The target is a mobile element protein from Bradyrhizobium.

Target sequence: MRPNKRNRKKVTFLTADQLEEQADAAASEAKQLPDGEAKQDALRSAAQLRVYATMKRALTPQTVKSKW

Starting binder sequence: SNRGRRIFERILRAMTDNLLRQARDKEARGRRGALRRARRMWRRRMRRVRRRYLDGILDAAERGDDELLYDLLSDAIDNVFDEFKEIIDLLLQ

Co-folded model of the target and the binder:
């Protein structure tokens, strides 16, 4: 039986601005790589950060208060 | 009609679409079964996320507790993205 350790994962707090900045930096670094699989993987990682940033940015007190 | 549920499900739908796009790309690059594995892992993990957050989100929205609703949705987004990253990592190797 494995013990339950579910309360250890809430360490990182990043705002939408911080995530966007990280995504931009990652995209810039990825564009400098030679064409190939490594460049594609790096671009994909940057796109992941943009999705995360977009979700945090969409979640505002106004969207929470909105009826629809 | 619950606004908290609508926001929560929209988040899950967007992340589901993103994950499946990446899994299809990995399968096209030779990772046999990546899409099937990703879909199975994601369904199981998102079921767990729903169990953790959905009841609280519904209740906070019904009571008009907007501060709690925002906190729960924010936590859920972080949890969803952690699960997303873990599955992507597993699909690499």
């Amino acid at each position: 039986m494995r013990p339950n350790k579910r309360n250890r994962k809430k360490v990182t707090f990043l705002t939408a601005d911080q995530l966007e900045e990280q995504a931009d930096a990652a995209a810039s670094e990825a564009k400098q790589l030679p064409d190939g699989e490594a460049k594609q993987d790096a671009l994909r990682s940057a796109a992941q950060l943009r999705v995360y940033a977009t979700m945090k940015r969409a979640l505002t007190p106004q969207t929470v208060k909105s009826k629809w | 009609s619950n606004r908290g549920r609508r926001i929560f499900e929209r988040i899950l739908r967007a992340m589901t679409d993103n994950l499946l796009r990446q899994a299809r790309d990995k399968e096209a690059r030779g990772r046999r079964g990546a899409l099937r594995r990703a879909r199975r892992m994601w369904r199981r993990r998102m079921r767990r996320v729903r169990r953790r957050y959905l009841d609280g989100i519904l209740d906070a929205a019904e009571r008009g507790d907007d501060e709690l609703l925002y906190d729960l949705l924010s936590d859920a987004i972080d949890n969803v993205f952690d699960e997303f990253k873990e599955i992507i990592d597993l699909l690499l190797q």

All structures and binding effects described here are computed, and only experiments could confirm them.

## Trial 1: R29H + F81M

Made in the starting design, R29H + F81M is expected to hurt binding. Binder Phe81, on helix 3, originally packs against target Gln48 and Tyr52, while binder Arg29, on helix 1, lies near the similarly charged target Arg44. The variant cannot be placed reliably, so its contacts are unknown. Plausibly, trading a flat ring for flexible methionine costs more than any relief from charge repulsion. The starting design remains the running best.

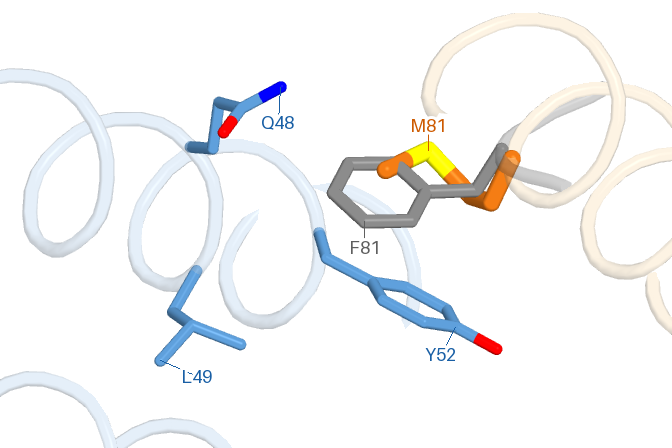
F81M overlaid on the earlier pose, with the old side chain gray, the new one orange, and target Gln48, Leu49 and Tyr52 blue. In every panel, a dashed line is a polar contact in that particular model; the text counts only contacts that most of the models share.

## Trial 2: D25R + L69F + F84L

With D25R + L69F + F84L, predicted affinity decreases sharply. In the running best, binder Asp25 forms a salt bridge with target Arg44, and binder Leu69 and Phe84 rest against target Val64 and Gln48, respectively. No dependable pose emerges for the variant. Reversing the charge at position 25 probably turns attraction into repulsion, although the reshaped hydrophobic side chains may also fit poorly. None is kept.

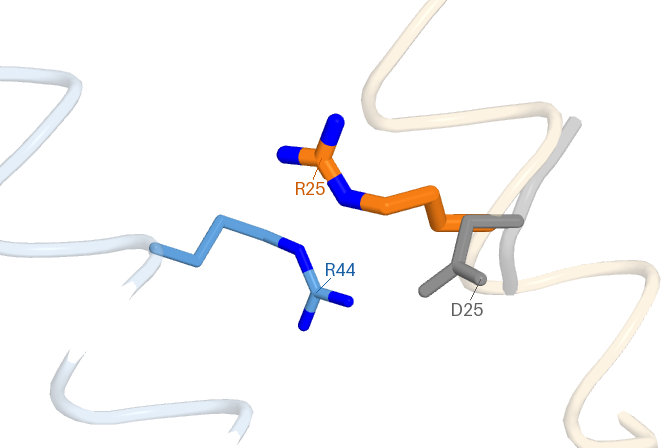
D25R beside target Arg44, with the variant superimposed on the earlier pose.

## Trial 3: S74V + D78Y

The S74V + D78Y variant is a much poorer predicted binder and is set aside. Both original residues make polar contacts from helix 3: Ser74 hydrogen-bonds to target Lys56, while Asp78 forms a salt bridge with that lysine and a hydrogen bond with target Tyr52. Valine has no hydroxyl, and tyrosine is bulky and uncharged. Disruption of this network is a reasonable inference, though the new binding geometry is uncertain.

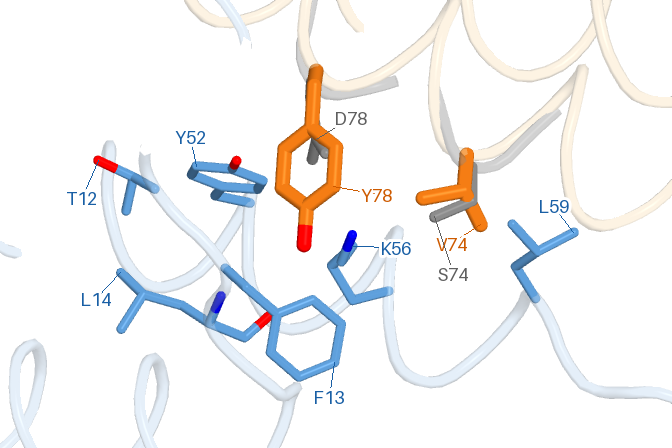
S74V + D78Y laid onto the earlier pose, near target Phe13, Tyr52, Lys56 and Leu59.

## Trial 4: N18G + K26I

With N18G + K26I, predicted affinity increases greatly. On binder helix 1, Lys26 places a positive charge near target Arg44, whereas Ile26 packs against that arginine. Binder Asn18 only grazes target Val51, and Gly18 has no persistent contact. Elsewhere, binder Ala14 gains packing with target Met55, binder Met15 with target Val51, and binder Gln22 gains a hydrogen bond to the Arg44 backbone.

Replacing repulsion with nonpolar packing is an attractive explanation, but the glycine's contribution cannot be separated from it. Both substitutions enter the running best.

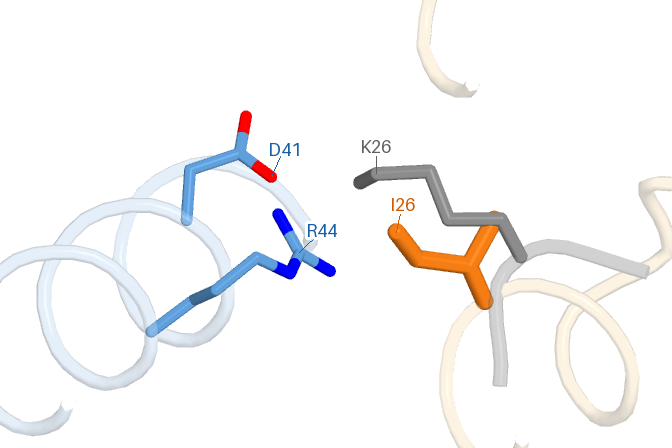
K26I with target Asp41 and Arg44.

## Trial 5: R29N + L73V

The R29N + L73V variant ranks about the same as the running best and is not adopted. Binder Arg29 now packs against and hydrogen-bonds to target Gln40, while still lying near target Arg44. Asn29 gives up both the contacts and the repulsion, which may offset each other. Binder Val73 retains leucine's packing on target Leu59, suggesting that a smaller hydrophobic group suffices. Target Val64 loses contact with binder Asp66 but gains it with Ile7.

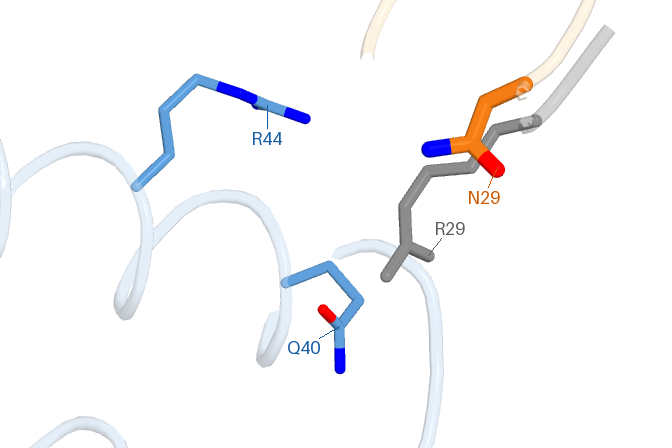
R29N with target Gln40 and Arg44.

## Trial 6: L73N + D75Y

L73N + D75Y is expected to hurt binding severely. Binder Asn73 still meets target Leu59, and Tyr75 packs against target Phe13, which Asp75 only brushes. However, the binder shifts, losing the hydrogen bonds from its Arg3 and Gln22 to the target backbone, along with the packing of its Arg10 on target Trp68. A polar amide may suit Leu59 less well than leucine or valine does, or the new ring may displace the binder. The pair is dropped.

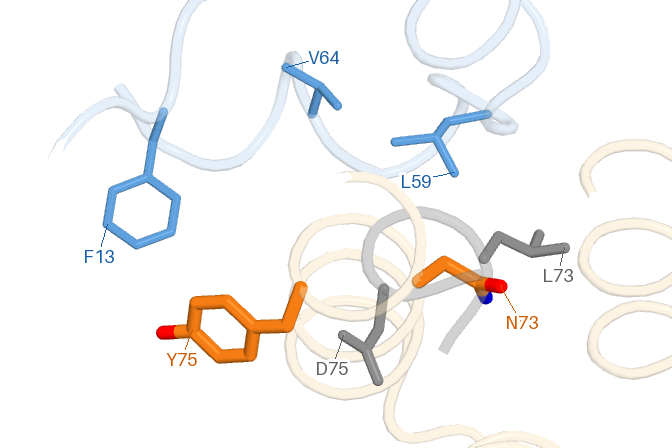
L73N + D75Y with target Phe13, Leu59 and Val64.

## Trial 7: Q22E + D66Y

The Q22E + D66Y variant is expected to be a far weaker binder, so the running best stands. Binder Gln22 packs against target Arg44 and Gln48, hydrogen-bonding to Gln48 and to the Arg44 backbone. Glu22 instead forms a salt bridge with Arg44, in a different pose. Binder Tyr66 loses the contacts of Asp66 with target Val64 and Lys65. Charged glutamate lacks glutamine's hydrogen bond donor, which may contribute, though either substitution could be responsible.

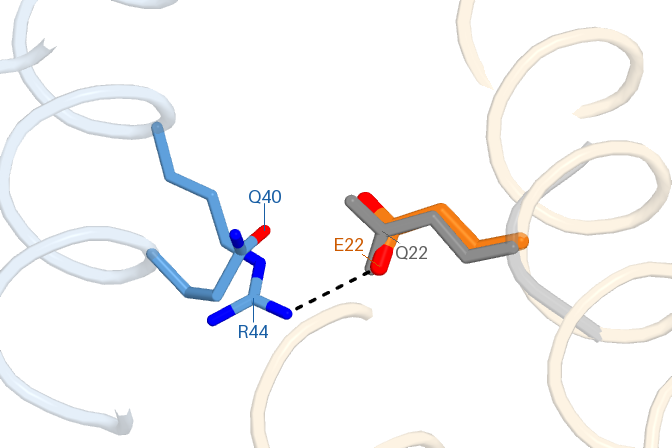
Q22E near target Gln40 and Arg44, with the old binder laid onto the new pose.

## Trial 8: R29K + L69P + D78P

R29K + L69P + D78P ranks far worse and is discarded. The running best uses Arg29 to contact target Gln40, Leu69 to contact target Val64, and Asp78 to engage target Tyr52 and Lys56. The variant has no trustworthy pose for comparison. Lysine preserves the charge at position 29, but proline lacks the backbone amide hydrogen that a helix relies on. The prolines probably distort helix 3 as well as removing its contacting side chains.

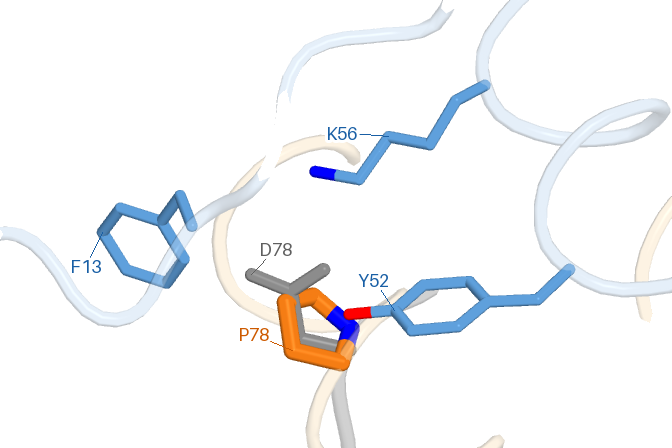
D78P superimposed on the earlier pose, with target Phe13, Tyr52 and Lys56.

## Trial 9: R3K + M15A + L92I

The R3K + M15A + L92I variant is a better predicted binder. Binder Lys3 loses arginine's hydrogen bond to the backbone of target Val64, and Ala15 only skims target Val51 and Met55, where Met15 packs. Binder Ile92, like leucine, lies against target Arg44.

These local changes do not explain the gain, but the pose also shifts. Binder Ile7 and Arg10 settle against target Ala58, with Arg10 leaving target Trp68. Binder Ala14 moves from target Met55 to Thr54, and binder Arg29 is no longer close to target Arg44. A smaller residue at position 15 might let helix 1 reseat, although no substitution is tested alone. All three are carried into the running best.

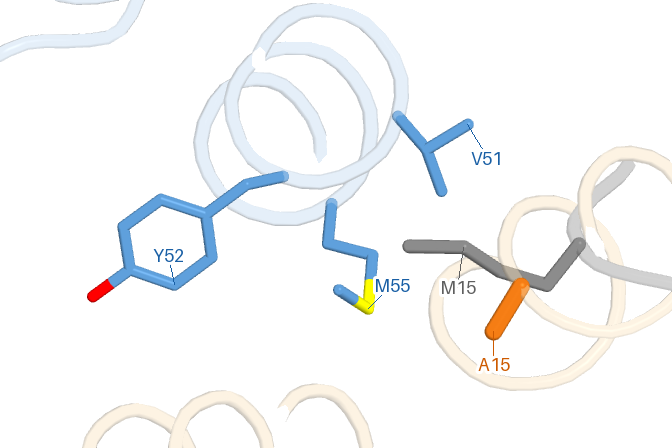
M15A with target Val51, Tyr52 and Met55.

## Trial 10: I26Y + I88D

Predicted affinity is essentially unchanged by I26Y + I88D. Binder position 26 now touches target Arg44 only lightly, with either side chain. On helix 3, Asp88 turns the marginal contacts of Ile88 into packing and a salt bridge with Arg44 and a hydrogen bond with target Gln48. Binder Asp89 also pairs with Arg44. Meanwhile, binder Gln22 loses its hydrogen bonds to those same target residues, so one polar network appears to replace another. Neither substitution is retained.

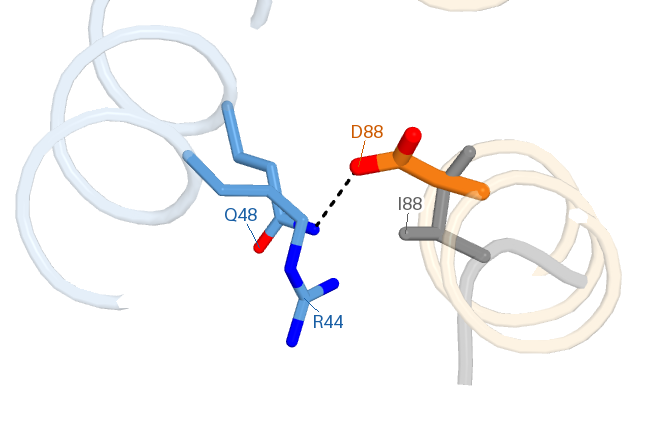
I88D with target Arg44 and Gln48.

## Trial 11: R10L + I92L

R10L + I92L is expected to have little effect on binding, and the running best stays. Binder Leu10 makes looser contact with target Ala58 than Arg10 does, while the restored Leu92 still packs against target Arg44. Unless the effects cancel, the arginine's packing is dispensable and position 92 accepts either isomer.

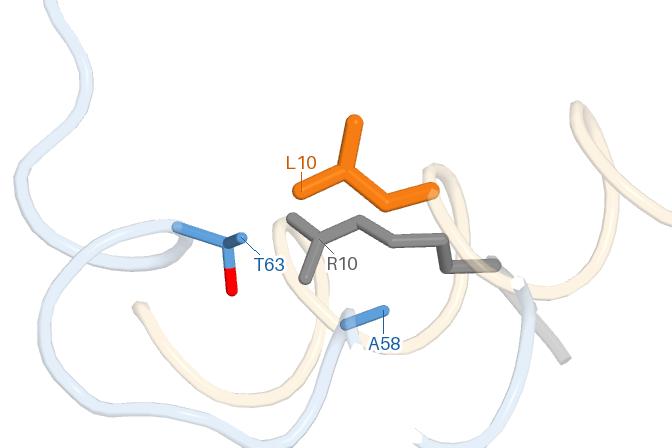
R10L with target Ala58 and Thr63.

## Trial 12: F81T + F84G

Predicted affinity decreases steeply with F81T + F84G. In the running best, Phe81 covers target Gln48, Tyr52 and Met55, and Phe84, a helical turn away, covers target Gln48 and Val51. Threonine and glycine cannot supply such broad surfaces, and both tend to weaken helices. Lost packing and a less stable helix 3 could each explain why the variant finds no reliable pose. Both phenylalanines stay.

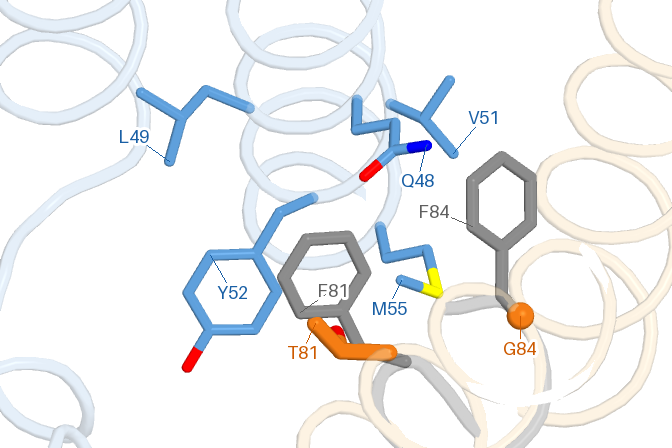
F81T + F84G overlaid on the earlier pose, with target Gln48, Leu49, Val51, Tyr52 and Met55.

## Trial 13: Y70I + S74N

The Y70I + S74N variant is a comparable predicted binder and is not carried forward. Binder Ile70 loses the contact between tyrosine and target Leu59. Binder Ser74 by now scarcely reaches target Lys56, whereas the longer Asn74 hydrogen-bonds to it and packs against target Phe13. The gain may balance the loss, or both may be minor.

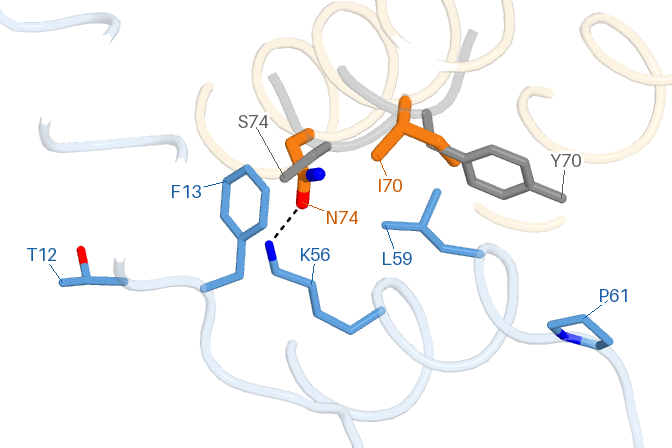
Y70I + S74N with target Thr12, Phe13, Lys56, Leu59 and Pro61.

## Trial 14: G64R + I77A

G64R + I77A ranks roughly level with the running best, which is retained. Binder position 64 lies in a loop and makes no lasting target contact in either form. Binder Ile77 packs against target Tyr52, Met55, Lys56 and Leu59, while Ala77 merely grazes Tyr52 and Met55. Compensation may come from binder Ala15 closing onto Met55 and binder Asp78 regaining its salt bridge with Lys56. A residue with many neighbors is not necessarily indispensable.

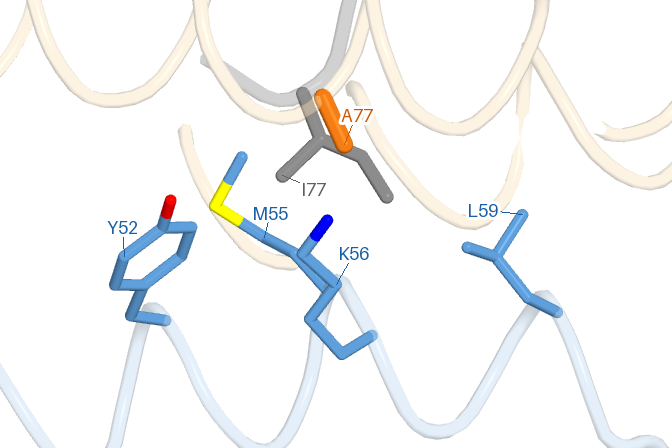
I77A with target Tyr52, Met55, Lys56 and Leu59.

## Trial 15: I7W + R29N + D78T

The I7W + R29N + D78T variant is expected to be a weaker binder and is not kept. Binder Ile7 packs against target Ala58, but the larger Trp7 only brushes Ala58, Leu59 and Thr60. Binder Asn29 loses contact with target Gln40, and Thr78 loses aspartate's hydrogen bond to target Tyr52. Because R29N is tolerated in trial 5, positions 7 and 78 are the likelier causes, although that trial uses a different background.

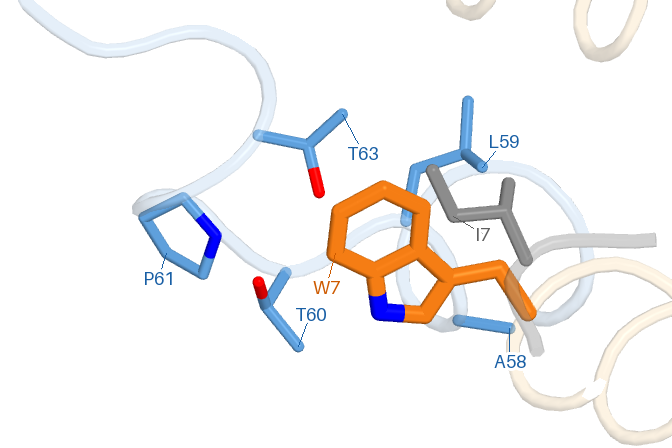
I7W with target Ala58, Leu59, Thr60, Pro61 and Thr63.

## Trial 16: Y70R + K85Q

Y70R + K85Q leaves predicted affinity about where it is. Binder Gln85 hydrogen-bonds to target Arg8 and Gln48, whereas Lys85 has only slight contact with Gln48, and binder Asp89 gains a salt bridge with target Arg2. Against this, binder Arg70 meets target Leu59 more loosely than tyrosine, and binder Ile77 and Phe84 lose packing on target Lys56 and Val51, respectively. Polar gains seem to offset packing losses, and the running best is unchanged.

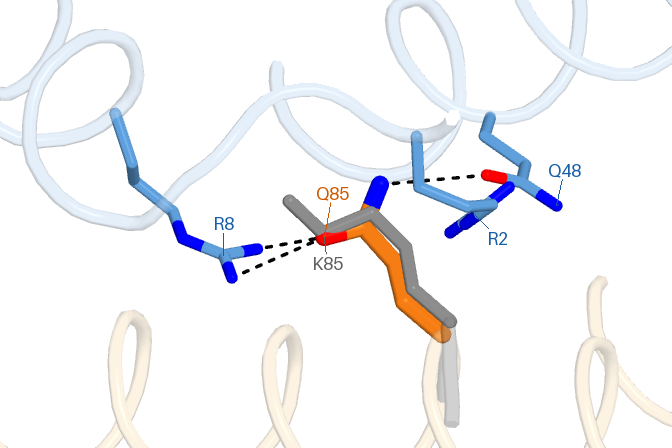
K85Q with target Arg2, Arg8 and Gln48.

## What the predictions favor

The best design overall comes from trial 9. It carries R3K + M15A + N18G + K26I + L92I and ranks far better than the start, with a confidently predicted interface.

Final binder sequence: SNKGRRIFERILRAATDGLLRQARDIEARGRRGALRRARRMWRRRMRRVRRRYLDGILDAAERGDDELLYDLLSDAIDNVFDEFKEIIDLLIQ

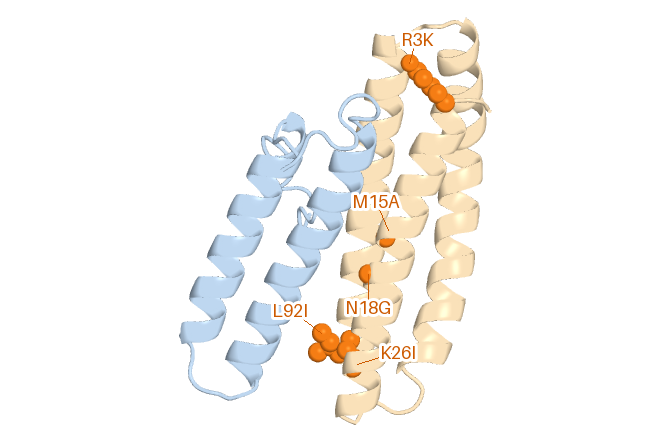
The final complex, with the target pale blue, the binder pale orange, and side chains that differ from the start as orange spheres.

The predictions favor a binder that covers the target's helical surface from Gln40 to Leu59 with hydrophobic packing and well-placed polar groups. On binder helix 3, this means aromatic rings at 81 and 84 against target Gln48, Val51, Tyr52 and Met55, a nonpolar residue at 73 against target Leu59, and aspartate at 78 for target Tyr52. Binder Asp82 adds a salt bridge to target Arg8. On helix 1, the favored design has isoleucine at 7 and 11 against target Ala58 and Met55, alanine at 14 and 15, and a hydrogen-bonding glutamine at 22. Near target Arg44, it keeps aspartate at 25 and uncharged side chains at 26 and 92. Binder positions 10, 70, 77, 85 and 88 appear more tolerant.

Because the substitutions come in groups, these preferences remain inferences. The predictions argue against positive charge at binder positions 25 and 26, prolines within helix 3, removal of the phenylalanine rings or Asp78, and new contacts that come at the price of dislodging a well-seated pose.